Interviewer: The surface our nanobody covers is a strand, a helix and the neighboring loops of a HicA family toxin, from a type II toxin-antitoxin system in Chloroflexota.

The target is: MPSKAEKLLEQMRNSKSNWKRADLDKLYQGFGFVISHGGSHDIVKHPGFPQLRATLPRHRELAKGYVEFAVKLIDRLLELQKESEG

The starting nanobody is: QVQLVESGGGLAKPGGSLRLSCVATGTTSSIFIMGWYRQAPGKDRELVAEIVRGTTINYADSVKGRFTISRDDAKNAVYLQMSDLKSEDTAVYYCNIVEATDDGVTLQLDEYWGQGTRVTVSS

This is the structural model for those sequences.
Amino acid sequence: MPSKAEKLLEQMRNSKSNWKRADLDKLYQGFGFVISHGGSHDIVKHPGFPQLRATLPRHRELAKGYVEFAVKLIDRLLELQKESEG
Amino acid sequence: QVQLVESGGGLAKPGGSLRLSCVATGTTSSIFIMGWYRQAPGKDRELVAEIVRGTTINYADSVKGRFTISRDDAKNAVYLQMSDLKSEDTAVYYCNIVEATDDGVTLQLDEYWGQGTRVTVSS
């Protein structure tokens, strides 16, 4: 059965509207990203893949572009994990 | 290297108008966010307005209906038209750019800040 994060990813692929910052937190963390506080934006990094990095806004309402980027970033992670056998 | 040059600040009277401009140079990738933040003396820096991928615009509640953000992709520029200015709009205004890098291996967002332009609204 797909995980909650995998289900969330599929939902975000189908619709980019009406997501909140907390939804992206769950998505990123469910795929192993760590979120740390920056000055004006929070920083999203993956311990195993430093070439993957995003920012997140502090406000609750979430522009579609952040959701679009998050989906792209997770897809790239999955490709890299497959290549690394693990 | 990315550099941001703000202009258009200055002194205004209550009810007046100013137009801020910010031009980004040295970008090597696409621009993901263009926006404006402000910081009043003794206060934390706060969002004023932002454009995300040219499709979504967010405004702080305190400026809705008075400020308008716009962009010019050909110039890598972002503008803030400020109207009906109030004394509480007095602050240093900072341009903010987030650049997206995608070269097939690296996929990253990186943010950059201008040095600020002062806006003073006083009678």
């Amino acid at each position: 059965m797909p995980s909650k994060a995998e289900k969330l990813l599929e939902q975000m692929r189908n619709s980019k509207s009406n997501w909140k910052r907390a939804d992206l937190d769950k998505l990123y963390q469910g795929f192993g990203f760590v979120i740390s506080h920056g000055g004006s934006h929070d920083i999203v990094k993956h311990p195993g893949f430093p070439q993957l990095r995003a920012t997140l806004p502090r406000h609750r309402e979430l522009a579609k572009g952040y959701v679009e980027f998050a989906v792209k970033l997770i897809d790239r992670l999955l490709e890299l994990q497959k290549e690394s056998e693990g | 290297q990315v550099q941001l040059v703000e202009s258009g600040g200055g002194l205004a009277k209550p009810g007046g108008s100013l137009r801020l401009s910010c031009v980004a140079t040295g970008t090597t990738s696409s621009i993901f966010i263009m926006g404006w933040y402000r910081q009043a003396p003794g206060k934390d820096r706060e969002l004023v307005a932002e454009i995300v991928r040219g499709t979504t615009i967010n405004y702080a509640d305190s400026v809705k209906g008075r400020f308008t953000i716009s962009r010019d992709d050909a110039k890598n520029a972002v503008y803030l038209q400020m109207s009906d200015l109030k004394s509480e709009d007095t602050a240093v205004y900072y341009c903010n750019i987030v650049e997206a890098t995608d070269d097939g291996v690296t996929l990253q967002l990186d943010e950059y800040w201008g040095q600020g332009t002062r806006v003073t609204v006083s009678s």

Numbering is sequential along each chain. How do they meet?

Designer: Binder CDR3 pairs with the target strand at R53, CDR1 lies against the helix around Y66, CDR2 meets A63, and the framework covers S40 and H41. All structures and binding effects here are a model's computed estimates, not measurements.

Interviewer: The start is our first reference. Is L107R/D110N/E111W an improvement or a regression?

Designer: A large predicted regression, with no reliable placement. In CDR3, L107 nestles among target F69, K72, L73 and R76, where arginine's charge probably fits poorly. But D110's salt bridge to target R53 and E111's hydrogen bond to target H41 are also at stake.

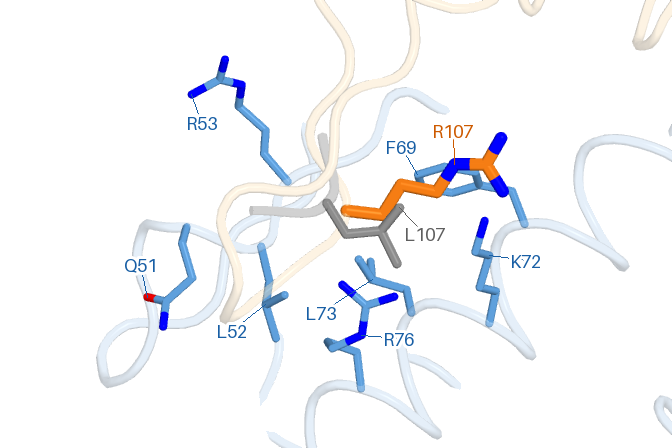
L107R overlaid on the earlier pose near target F69, L73 and R76, with the old side chain gray, the new orange and target residues blue. These views use one predicted model apiece and draw its polar contacts as dashes; some don't hold up in repeat predictions, and the text doesn't count them.

Interviewer: How do you rate F32S/T56S?

Designer: A much worse binder, as modelled. CDR1 position 32 loses its contact with target G65, Y66 and F69, while CDR2 position 56 leaves A63 and grazes K64. The binder shifts, and framework Y37 and E50 lose their target loop contacts.

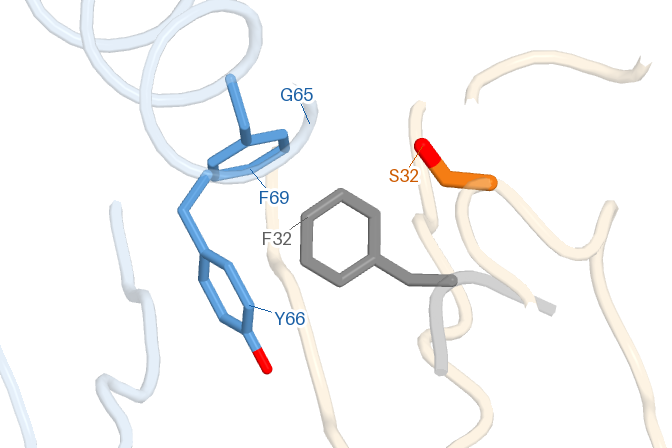
F32S beside target G65, Y66 and F69.

Interviewer: Does T56S/A100E make it less effective?

Designer: Yes, far less in the prediction, which cannot place it reliably. Serine removes a methyl group near target A63, and glutamate adds charge at a CDR3 position that had no steady contact. The contacts don't explain so large a loss.

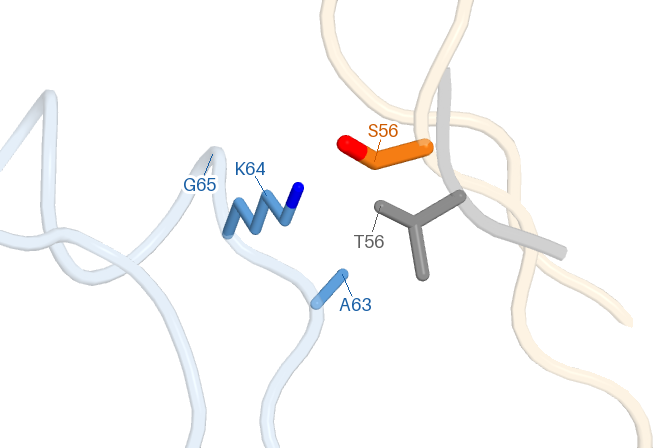
T56S beside target A63, K64 and G65.

Interviewer: Which way does binding move with G104E/T106S/Q108E?

Designer: Steeply downward, by prediction. In CDR3, position 104 loses its backbone hydrogen bond to target R76, while 106 stays marginal. E108 forms a salt bridge with target R53 but gives up glutamine's bonds to the P50 and Q51 backbone, and the binder shifts.

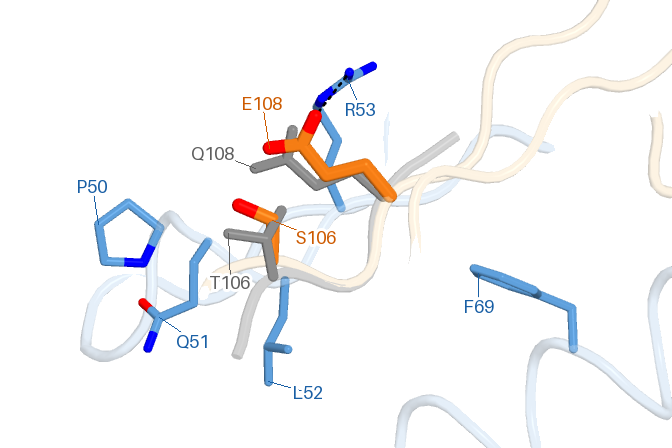
Q108E and T106S near target P50, Q51 and R53.

Interviewer: Does binding drop with F32S/A100E?

Designer: Yes, it is predicted to drop sharply, with no dependable arrangement. The mutations remove an aromatic ring from the target helix and add a charge nearby, and their effects can't be separated.

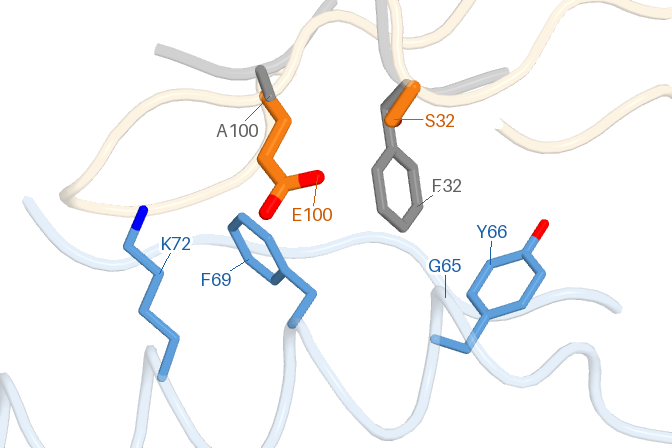
F32S and A100E overlaid on the earlier pose near target Y66, F69 and K72.

Interviewer: Is G54D/Q108S a step forward or back?

Designer: A long predicted step back, and the placement is uncertain. G54 in CDR2 had no steady contact. Serine is probably too short for Q108's bonds to target P50, Q51 and R53, though either mutation could be responsible.

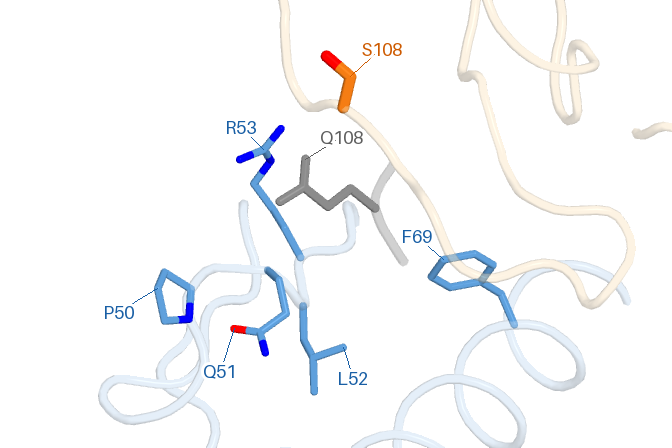
Q108S overlaid on the earlier pose near target P50, Q51 and R53.

Interviewer: Is L109M/D110S/E111M better, worse or equivalent?

Designer: Worse, as computed. In CDR3, M109 keeps the backbone pairing with target R53, and both methionines reach T55 and Y66. But the salt bridge from 110 to R53 and the hydrogen bond from 111 to H41 go, as do Y37's contacts with target S40 and H41. The added nonpolar contact apparently doesn't compensate.

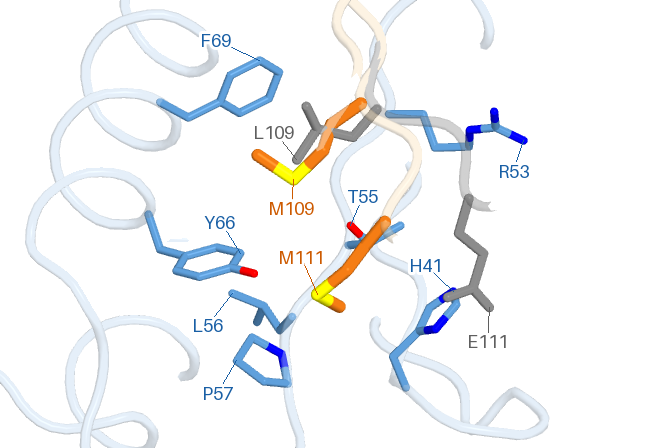
L109M and E111M near target H41, T55 and Y66.

Interviewer: Does F32S/V52D/D110Y weaken it?

Designer: No, predicted binding improves, and this becomes the reference. V52 in CDR2 rested on target A63 and Y66. Aspartate keeps A63 and hydrogen-bonds to the backbone of K64 and G65, where the helix begins and exposed amides suit a carboxylate. S32 only brushes target G65, binder I33 gains contact there, and Y110 lies against target R53 in place of the salt bridge. The helix capping may drive the gain, but it isn't isolated.

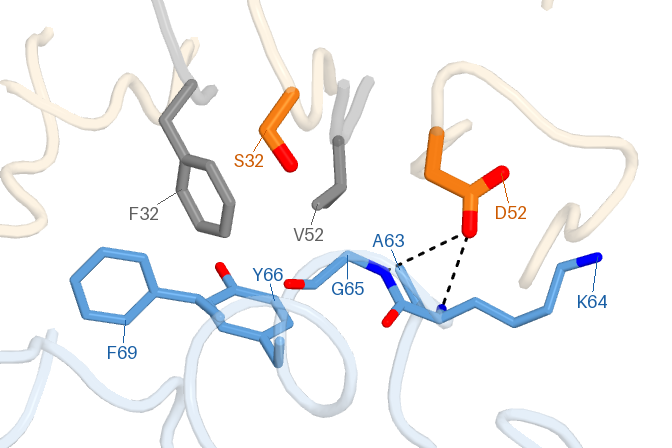
V52D and F32S near target A63, K64, G65 and F69.

Interviewer: Where does A100E/Q108S take binding?

Designer: Far downward in the model, with no trustworthy placement. In the new reference, A100 touches target F69 and Q108 leans on R53. Both contacts could be disturbed, but the cause is unclear.

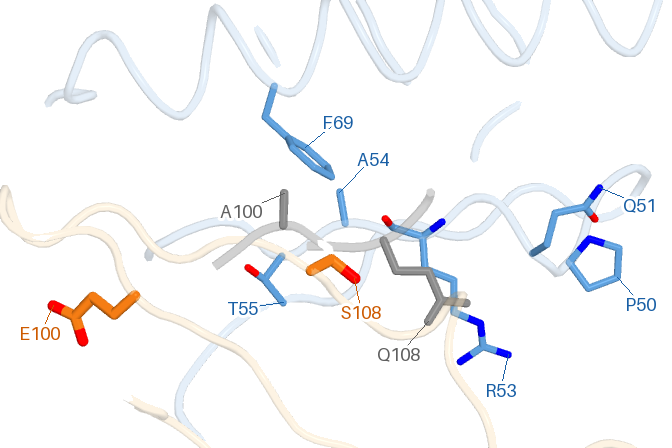
Q108S and A100E near target R53 and F69.

Interviewer: Does binding fall with D52S/Q108S/Y110T?

Designer: Yes, it is expected to fall. S52 still bonds to the target K64 and G65 backbone but loses the charge and the A63 contact. S108 still touches target R53, whereas T110 lets go. Weaker capping or the missing ring could account for it.

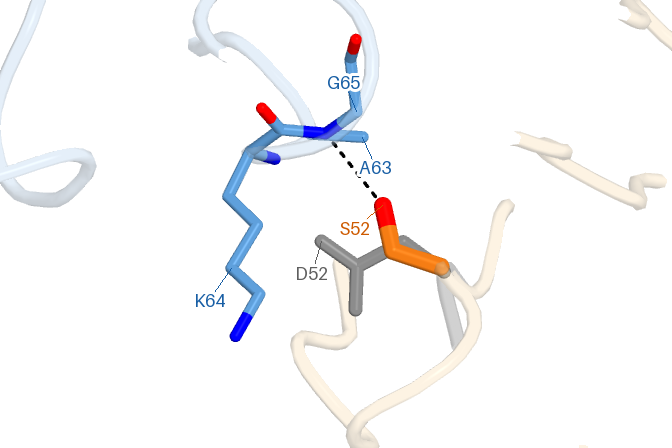
D52S beside target A63, K64 and G65.

Interviewer: Is Q108S/E111S an improvement?

Designer: It is predicted to perform on par, so the reference stays. S108 only skims target R53. S111 trades glutamate's hydrogen bond to target T55 for one to H41, suggesting that a small polar residue can serve here.

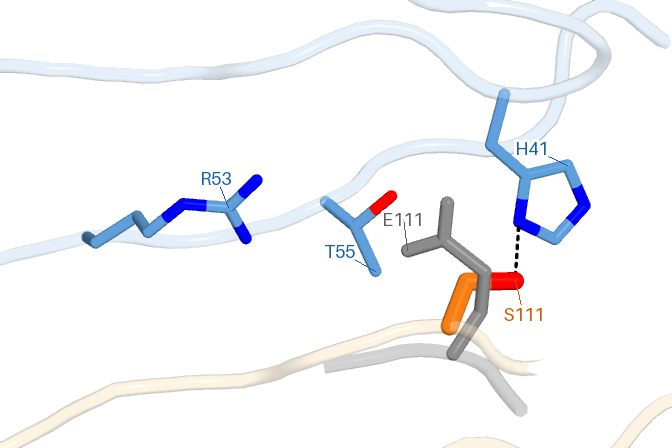
E111S near target H41, R53 and T55.

Interviewer: What is the verdict on I33F/A100G/L109I?

Designer: A much worse predicted binder, which the model cannot dock convincingly. I33 fits against target A63, G65 and Y66, and L109 against A54, T55, Y66 and F69. A larger ring or altered branching may spoil those fits, while glycine removes the side chain touching F69.

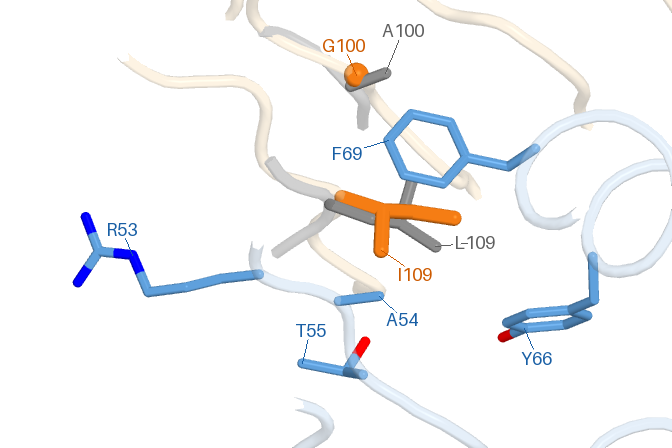
L109I and A100G near target A54, Y66 and F69.

Interviewer: Is T56S/Q108S any less effective?

Designer: No, about equally effective as modelled, and it isn't kept. S56 turns a glancing contact into a hydrogen bond with the target K64 backbone, while S108 loosens on R53. Q108 now looks dispensable, which suggests A100E, or its pairing with Q108S, caused the loss in round nine.

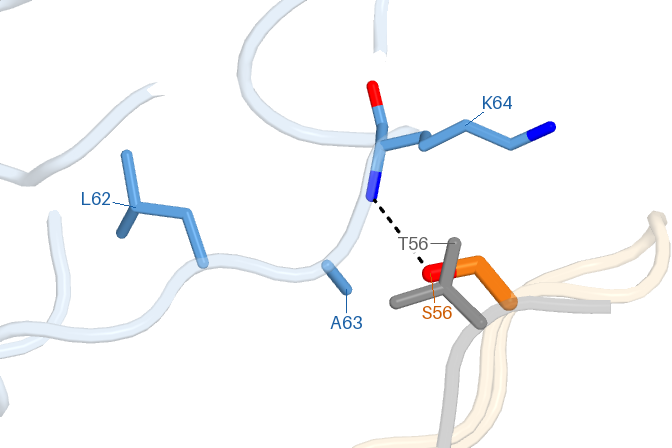
T56S beside target L62, A63 and K64.

Interviewer: Which direction does binding go with D102S/L109D?

Designer: Sharply down in the prediction, with no credible placement. Serine cannot make the salt bridges from CDR3's D102 to target K72 and R76, and D109 would bring charge against Y66 and F69. Either could be costly.

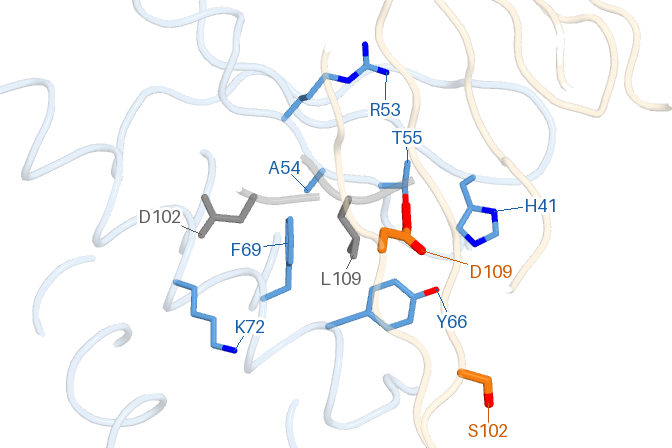
L109D and D102S near target Y66, F69 and K72.

Interviewer: Does I33V/V105Y lower binding?

Designer: No, predicted binding holds steady, and the reference remains. V33 keeps target A63 and Y66 but loses G65. In CDR3, Y105 hydrogen-bonds to target Q51, which valine only grazed. The effects may be small or may cancel.

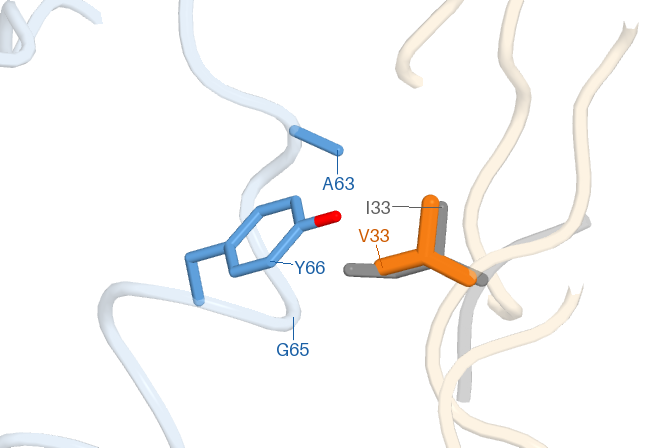
I33V beside target A63, G65 and Y66.

Interviewer: Is I33Q/L109F progress or regression?

Designer: A large computed regression, without a reliable arrangement. Both original side chains touch target Y66. Glutamine brings polarity to that contact and phenylalanine brings bulk, and either may fit badly.

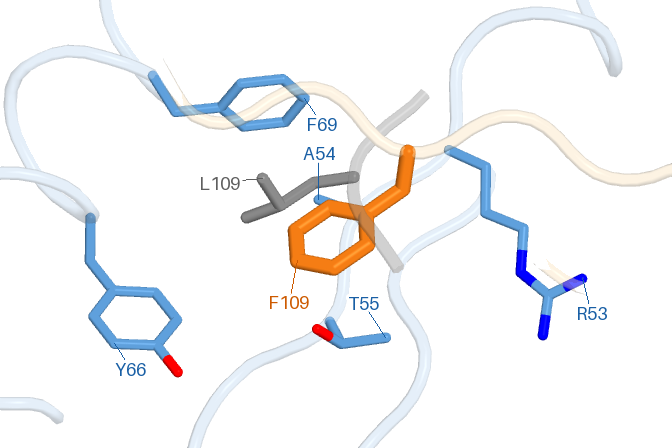
L109F near target A54, T55, Y66 and F69.

Interviewer: How does I33N/E50N compare?

Designer: It is predicted to be far worse, and its placement is doubtful. Asparagine makes 33 polar, and at 50 in CDR2 it may be too short for glutamate's hydrogen bonds to target H59 and the A63 backbone.

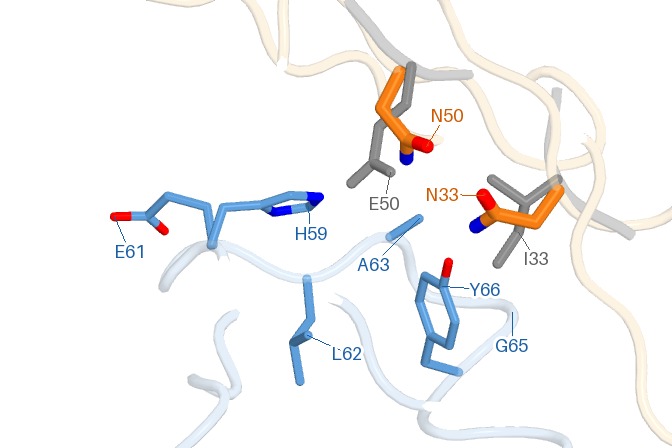
I33N and E50N overlaid on the earlier pose near target H59, A63 and Y66.

Interviewer: Does L107K/Y110E cost it effectiveness?

Designer: Yes, a great deal in the model, which finds no secure placement. Glutamate replaces the ring on target R53. Lysine, like arginine earlier, would put positive charge near target K72 and R76 and disturb the fit against F69 and L73, making 107 the likelier culprit.

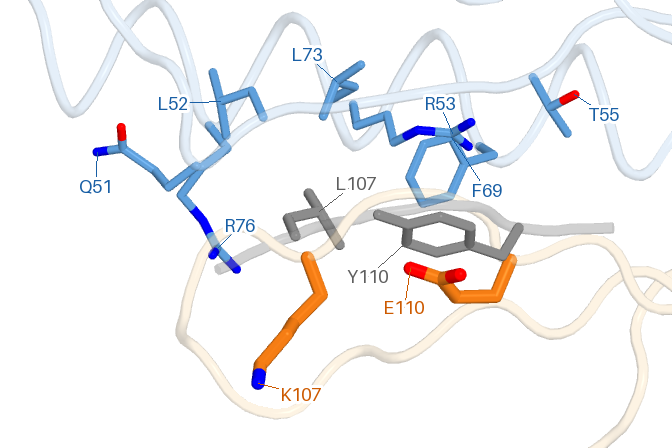
L107K and Y110E overlaid on the earlier pose near target R53, F69 and R76.

Interviewer: Where does binding head with G54D/A100E?

Designer: Upward, by prediction, and this becomes the reference. D54 forms a salt bridge with target K64 where glycine had no steady contact, and binder D52 and T56 engage that lysine too. E100 keeps target F69 and adds a salt bridge to K72. Both mutations appeared in poor variants earlier, so their value seems to depend on their company. Perhaps D52 and D54 together anchor the helix well enough for E100 to fit.

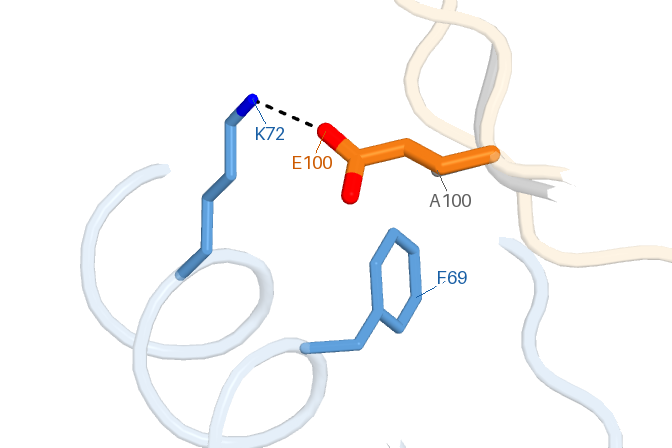
A100E beside target F69 and K72.

Interviewer: Which design is best overall?

Designer: That one, carrying F32S/V52D/G54D/A100E/D110Y. Its modelled interface is confident, and its predicted binding is far better than the start's.

Its sequence is: QVQLVESGGGLAKPGGSLRLSCVATGTTSSISIMGWYRQAPGKDRELVAEIDRDTTINYADSVKGRFTISRDDAKNAVYLQMSDLKSEDTAVYYCNIVEETDDGVTLQLYEYWGQGTRVTVSS

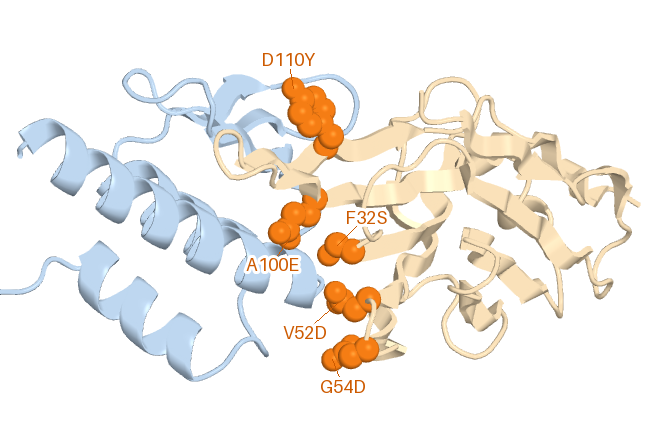
The final complex, with the target pale blue, the binder pale orange and side chains differing from the start as orange spheres.

Interviewer: So what does this target want from a binder?

Designer: The predictions favor a nonpolar center ringed by acids. Binder L107 and L109 pair their backbones with the target strand and set their side chains against F69, while isoleucine or valine at 33 covers Y66. D52 caps the target helix, D54 meets K64, and E100 and D102 meet K72, with D102 also reaching R76. E50 holds the target A63 backbone, Y110 lies on R53, and framework Y37 and W113 cover the loops around H41 and H59.

Positions 56, 108 and 111 can accept serine in the right setting. The predictions disfavor charge or altered shape at 107 and 109, and polar or aromatic residues at 33, although those mutations always came with others. New acids are best judged in combination, since the same one can appear in both a gain and a large loss.